# Fitting a nanobody to the helices and loops of adenylate kinase

This site on a plant adenylate kinase posed a mixed chemical problem. Its helices placed charged side chains beside greasy ones, while its loops exposed arginines and stretches of backbone. A binder covering such a surface has to make up for the water it strips from polar groups.

The target sequence: MFTCLLIGGPGSGKGTQCAKIVETFGHVHLSAGELLRRELISNSECAAMILNTIKEGKIVPSEVTVKLIQKEMESIDNHKFLIDGFPRNEENRKAFEKIIRADPDVVLFFDCPEEEMVKRVLNRNEGRVDDNKETVKKRLEVFYASHLPVINYYSQKGKLYKIEAVGTEDEIFERVRPVFAAFEV

The starting nanobody: EVQLVESGGGLVQAGGSLRLSCAASGFNVSGYTMDWYRQAPGKQRVVVASISKDDKPLYSNSVKGRFTISRDNAKNTVYLQMNSLKPEDTAVYYCAALEDEDYQLIHIYWGQGTQVTVSS

The two are predicted to dock like this:
Amino acid sequence: MFTCLLIGGPGSGKGTQCAKIVETFGHVHLSAGELLRRELISNSECAAMILNTIKEGKIVPSEVTVKLIQKEMESIDNHKFLIDGFPRNEENRKAFEKIIRADPDVVLFFDCPEEEMVKRVLNRNEGRVDDNKETVKKRLEVFYASHLPVINYYSQKGKLYKIEAVGTEDEIFERVRPVFAAFEV
Amino acid sequence: EVQLVESGGGLVQAGGSLRLSCAASGFNVSGYTMDWYRQAPGKQRVVVASISKDDKPLYSNSVKGRFTISRDNAKNTVYLQMNSLKPEDTAVYYCAALEDEDYQLIHIYWGQGTQVTVSS
């Protein structure tokens, strides 16, 4: 089993690079958000809890998200996984360790200057420009406050691969390619 | 200001069809996961259809095969085509916009709802 965790803020290009990895290397893309969306629409007891948590402005408990990831991983024959949208904070990381009982093989961090991320988000035709500029900056502050401890943790374990997310999509992917090529044998 | 305005609800006989519309302003629907929820009297609000920003639809089992969610980016509008309606589909239907970064959302933008009543 191979597991790569993808970390990148809004506007970092993480989604584009994830698609390129899937196309080039054939990994299975697991989106924490997609798994939550599927669970929510299933109308299970878990779905009711998820909806109520979101309505209260709270984050879904980490154990719920990790168990959804684990269940999906167990259902798929191709065990080369890219996990997107997770972990987002230390609570997520600790739950992943506790439930999955294994470290990821790779943690990719798409490192992009704040000014470039703001520019990319505002140019993606998403929401109002004047509100979105302030909102985007606040989203980036929240992103770094929550993700930096996770980034530092995996850096200290020698699992973190920081990708300079500046330049064209192809230029950025050429920095990603060597990380995955090492695991192809 | 983000706004979602549903329309197209009404009274219809069982077996009939309705098309719900959700007109968005203050943001572009193309960049968001867009959901249709419903809330029957005395029941909890539940998702019945969802379309991702990549145009991947999902449906609850109760509506799969009967309902179709779609998006028209040029009109900034999301639709719910409801066919083969049953009395149990009677509910207030809500359009919702979710942040494109997952259901760990701080924000869900809700419409005010449109009533659908299916008579036997």

All structures and binding outcomes here were computed, not measured. Residues are numbered sequentially along each chain, not by an antibody scheme. Each variant was built on and compared with the working design, meaning the best one so far.

## The helix facing CDR2

After S50A and L58E, the binder was predicted to hold the target more loosely than the starting design did. In CDR2, the second binding loop, S50 had hydrogen bonded to target R37, while L58 lay against target R37, R38 and I41. Alanine only grazed this helix, and glutamate traded the nonpolar contacts for a salt bridge to R37, apparently too little compensation.

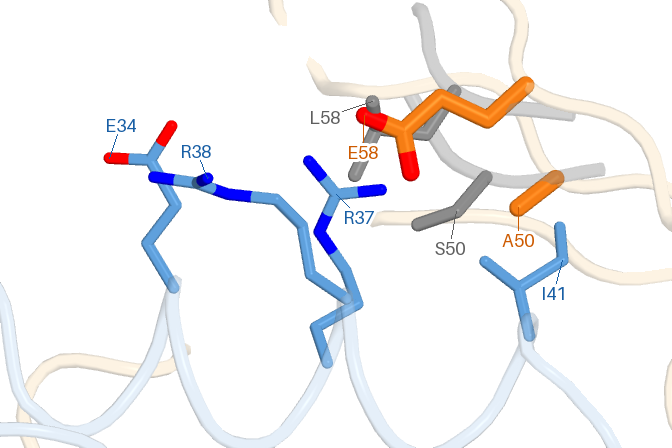
L58E and S50A beside target R37, R38 and I41, with old side chains gray, new ones orange and target residues blue. Dashes in these pictures mark polar contacts in a single prediction; the text follows the consensus of the predictions, so the two can differ.

The predicted effect of L58Y with E101Y on affinity was detrimental. Binder Y58 kept target I41 and hydrogen bonded to E34, but left R37 and R38. In CDR3, Y101 gave up a salt bridge to target R139 and hydrogen bonded to D130. The starting sequence remained the working design.

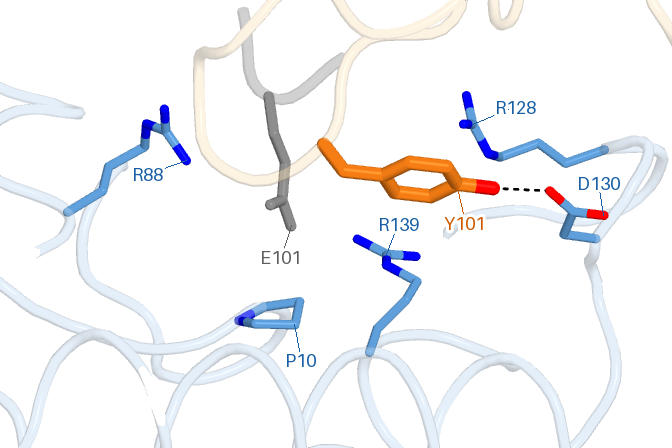
E101Y near target R128, D130 and R139.

## CDR3 and the helical face

The variant with Y32N and Q104G was judged a better binder in the prediction. Binder Q104 had rested on target I59 and R88, which glycine only brushed, and N32 made slight contact with target G127. The pose shifted: binder D100 formed a salt bridge with target R88, D102 met target F143, and N28 hydrogen bonded to the G127 backbone. Glycine may have let CDR3 settle differently, though neither replacement was tested alone. Both were carried forward.

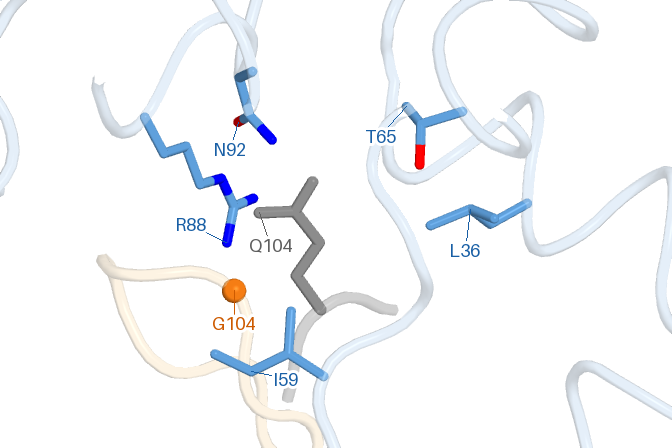
Q104G near target I59 and R88.

G31Y with S50F rendered the modelled binder far less sticky. Binder Y31 reached target N125 and E126, and F50 covered target R37 and I41. However, the hydrogen bonds from binder positions 50 and 56 to R37 disappeared, suggesting that the ring disturbed a close polar fit.

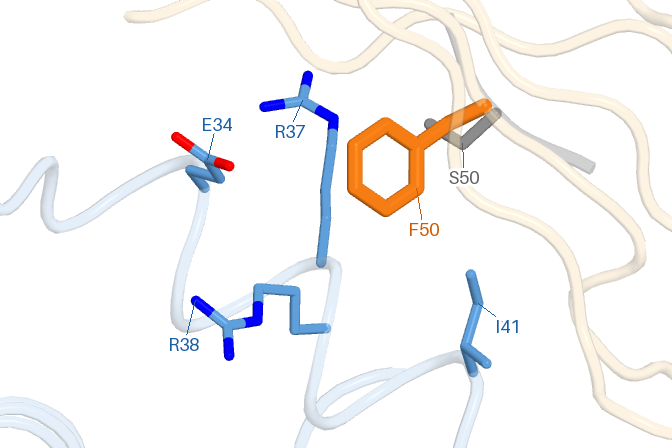
S50F beside target R37 and I41.

After S50L and E99N, the predicted grip was far looser than the working design's. Leucine also touched target R37 and I41 without serine's hydrogen bonds, and binder position 99 lost contact with target R128. The pose moved, and binder K56 and L58 let go of R37. Neither this pair nor the previous one was kept.

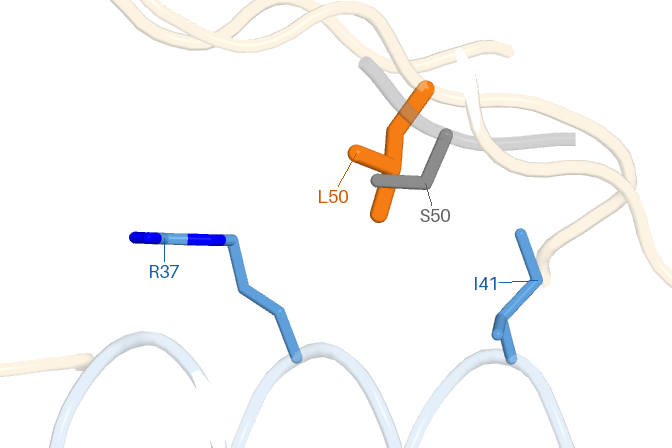
S50L with target R37 and I41.

The expected effect of Y103T with L105R on affinity was beneficial. Binder Y103 had touched target V142 and made a backbone hydrogen bond to N89, whereas threonine only skimmed them. Binder L105 had lain along target G57, K58 and I59, and arginine retained just G57. These thinner contacts did not explain the gain, but both replacements entered the working design.

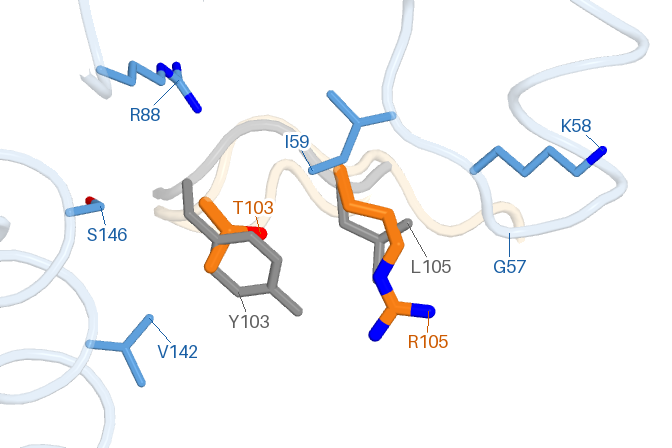
Y103T and L105R near target G57, K58, I59 and V142.

The L58N and Y59F variant's computed binding was judged far worse. Binder position 59 grazed target I41 with either ring. Binder N58 kept I41 but lost target R37 and R38, and binder S50 lost R37 too. Leucine may therefore have supported the neighbouring hydrogen bonds as well as supplying nonpolar surface.

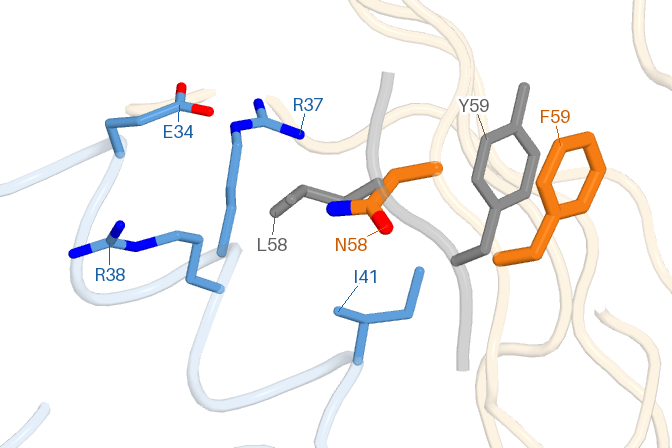
L58N and Y59F facing target R37, R38 and I41.

F27A with S50Y left the binder less sticky in the model. Binder position 27 moved from target G127 to V129, and N28 lost its backbone pairing with G127. Binder Y50 hydrogen bonded to target E34, but the hydrogen bonds from positions 50 and 56 to target R37 were gone. A hydroxyl on a long ring seemed a poor substitute for serine's.

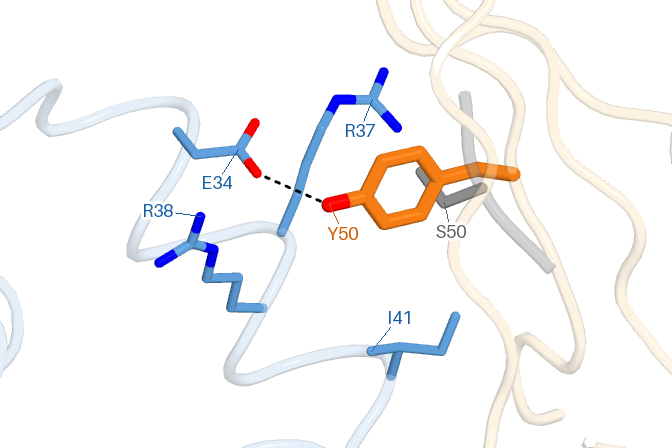
S50Y near target E34, R37 and I41.

## Around target V142, F143 and I59

After N32Y and D102P, the binder was predicted to hold on more tightly. Binder D102 had made only glancing contacts, whereas proline sat against target V142 and F143. Its compact nonpolar ring plausibly suited that patch, and proline can also stiffen a loop. The restored binder Y32 leaned on target G127, so the credit could not be assigned to either alone. Both were carried forward.

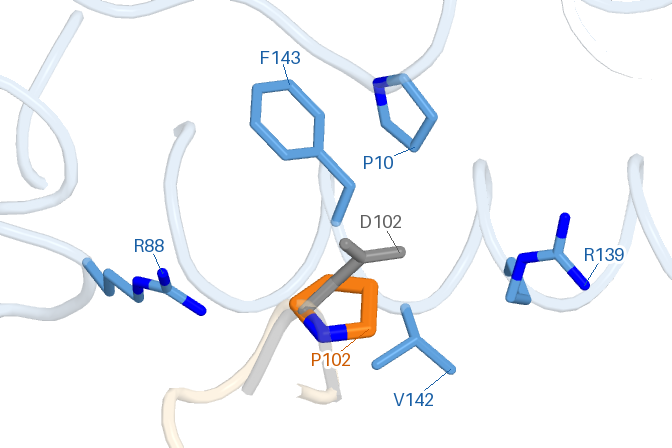
D102P beside target V142 and F143.

The computed effect of S50W with P102F was strongly detrimental. Binder W50 touched target R37 without hydrogen bonding to it, while F102 left target V142 and F143 for P10. Greater nonpolar bulk did not preserve either set of interactions.

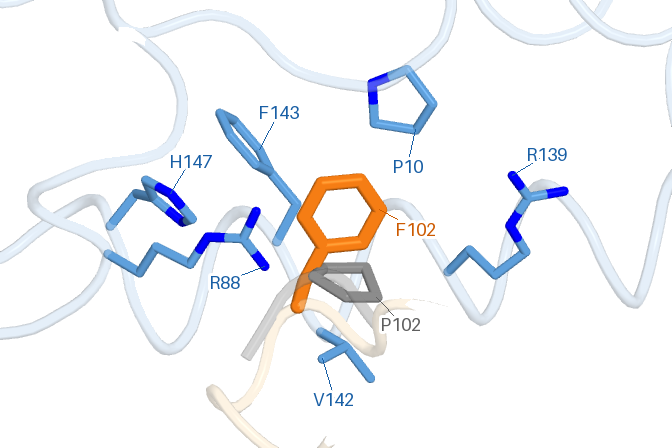
P102F among target P10, V142 and F143.

The E99K and T103I variant was judged worse in predicted binding. Binder E99 had formed a salt bridge with target R128, which a positively charged lysine could not maintain. Binder I103 made firmer contact with target I59 than threonine had, apparently without offsetting the losses.

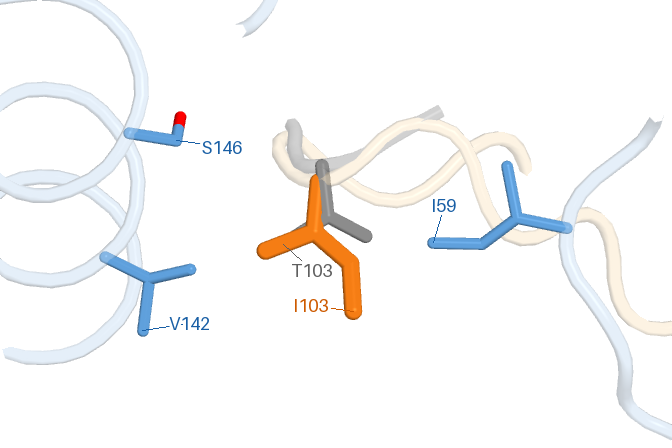
T103I near target I59, V142 and S146.

E99Y with R105Y made the modelled binder less sticky. Binder Y99 exchanged the salt bridge to target R128 for a hydrogen bond to R139. Binder Y105 spread over target G57, K58 and I59, but lacked the hydrogen bond that arginine by then made to the G57 backbone. The working design stayed as it was.

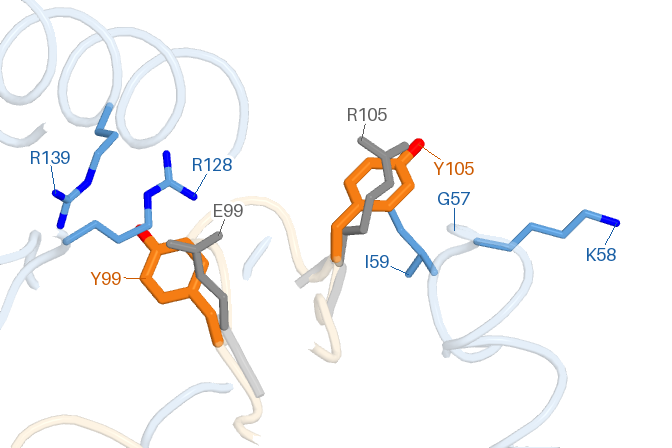
R105Y and E99Y with target G57, I59, R128 and R139.

## The loop around target G127 and the R37 helix

After G26P and P57G, the binder was expected to hold on more loosely. Binder G26, in CDR1, had shared a backbone hydrogen bond with target V129. Proline, which has no backbone NH and allows fewer conformations, touched V129 without that bond, and binder N28 lost its backbone pairing with target G127. Binder position 57 lost only a faint contact with target R37.

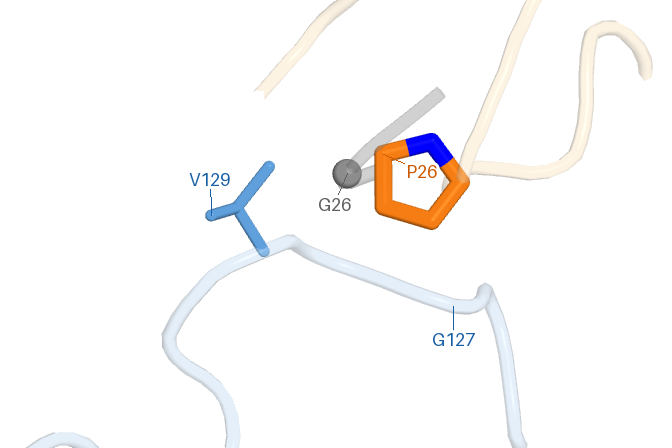
G26P beside target G127 and V129.

The predicted effect of S52G with L58V was severely detrimental. Binder position 52 was peripheral before and after. Binder V58 still met target R38 and I41 but no longer R37, and S50 lost its backbone hydrogen bond to that arginine. Valine may simply have been too short, although binder D54 also came close to the like-charged target E34.

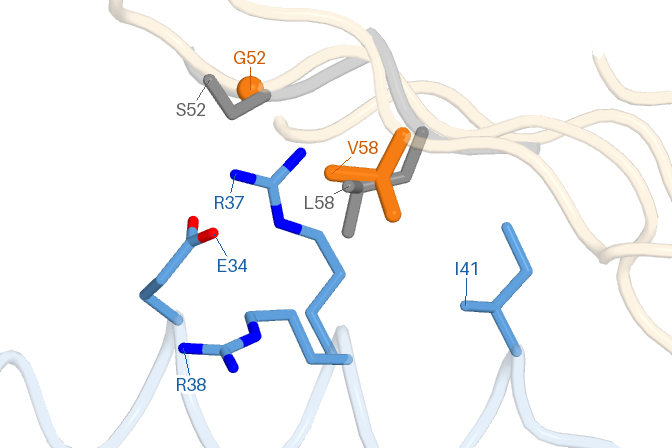
L58V and S52G facing target E34, R37, R38 and I41.

The S30R and G31H variant's modelled binding was judged worse. Both original binder residues had lightly touched target E126. Histidine pressed closer, but arginine found no steady partner. Binder N28 lost its backbone pairing with target G127, and V2 left target R128, hinting that CDR1 had been displaced.

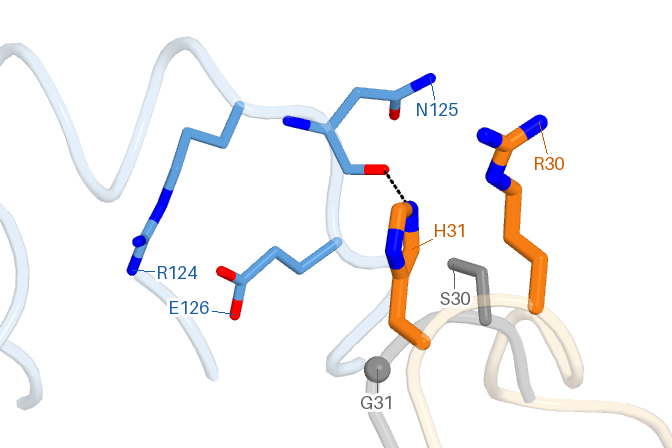
G31H and S30R near target N125 and E126.

S50D with E99W rendered the binder less sticky in the prediction. Binder D50 made a salt bridge to target R37 in place of serine's contacts, while W99 lay against target R128 without glutamate's charge pairing. Binder N28 also slipped from target N125 and E126, so the decline could not be pinned on aspartate alone.

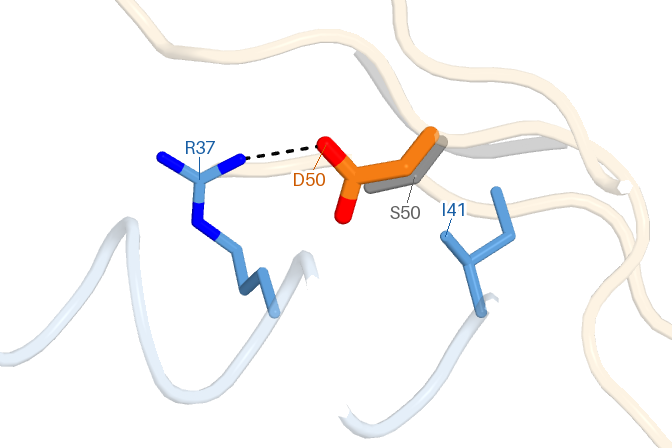
S50D beside target R37 and I41.

After S52R and K56R, the computed grip was looser. Binder R52 formed a salt bridge with target E34 but brought its positive charge near target R37. Binder positions 50 and 56 lost their backbone hydrogen bonds to R37, possibly because repulsion moved that side chain.

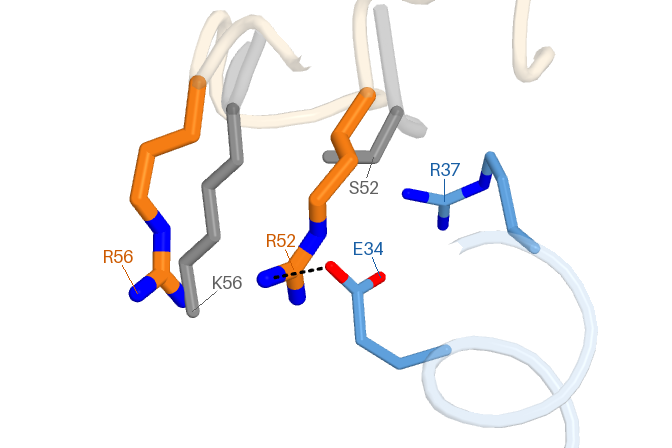
S52R and K56R near target E34 and R37.

The expected effect of N28S with G104M was strongly detrimental. Binder N28 had nestled against target N125 and E126 and hydrogen bonded to G127, whereas serine made no lasting contact. Binder M104 reached target R88, but P102 lost target F143 and G26 lost its bond to target V129. Both binder loops appeared disturbed, and the pair was not kept.

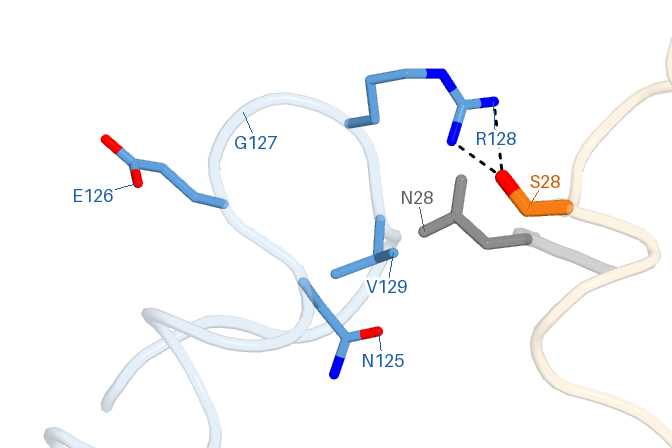
N28S beside target N125, E126 and G127.

## What the target wants

The best design overall came from the N32Y and D102P variant and was predicted to bind far better than the start. With position 32 back to tyrosine, its net replacements were D102P, Y103T, Q104G and L105R, all in CDR3.

Its sequence: EVQLVESGGGLVQAGGSLRLSCAASGFNVSGYTMDWYRQAPGKQRVVVASISKDDKPLYSNSVKGRFTISRDNAKNTVYLQMNSLKPEDTAVYYCAALEDEPTGRIHIYWGQGTQVTVSS

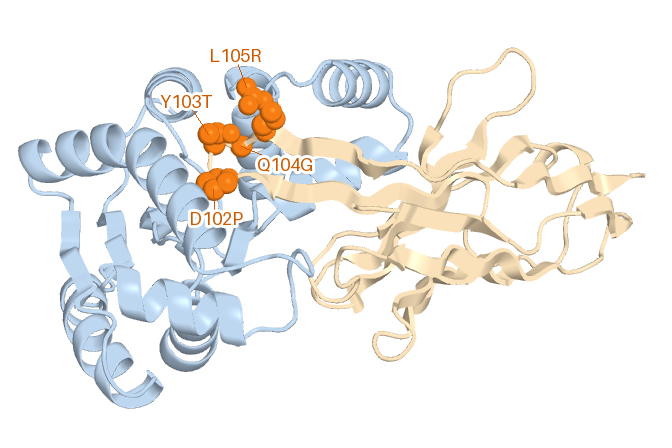
The final complex, with the target pale blue, the binder pale orange and side chains that differ from the start as orange spheres.

At the helix carrying target R37, the predictions favored a small hydrogen-bonding serine at binder position 50, leucine at 58 and an undisturbed backbone bond from K56. Along the target loop from N125 to V129, they favored glycine at binder position 26, asparagine at 28, and glutamate at 99 to pair with target R128.

Elsewhere in CDR3, they favored acidic D100 opposite target R88, compact P102 against target V142 and F143, small residues at 103 and 104, and R105 bonding to the target G57 backbone. Binder Y37, V47, I106 and I108 covered the nonpolar target residues L40, I41, L51 and I54, though none was varied.

The predictions disfavored bulk at binder position 50, shorter or more polar residues at 58, loss of the negative charge at 99, and added positive charge beside target R37. Because replacements always came in pairs, each preference remains an inference. Across the series, new contacts were not predicted to repay the loss of hydrogen bonds to target R37 or the G127 backbone.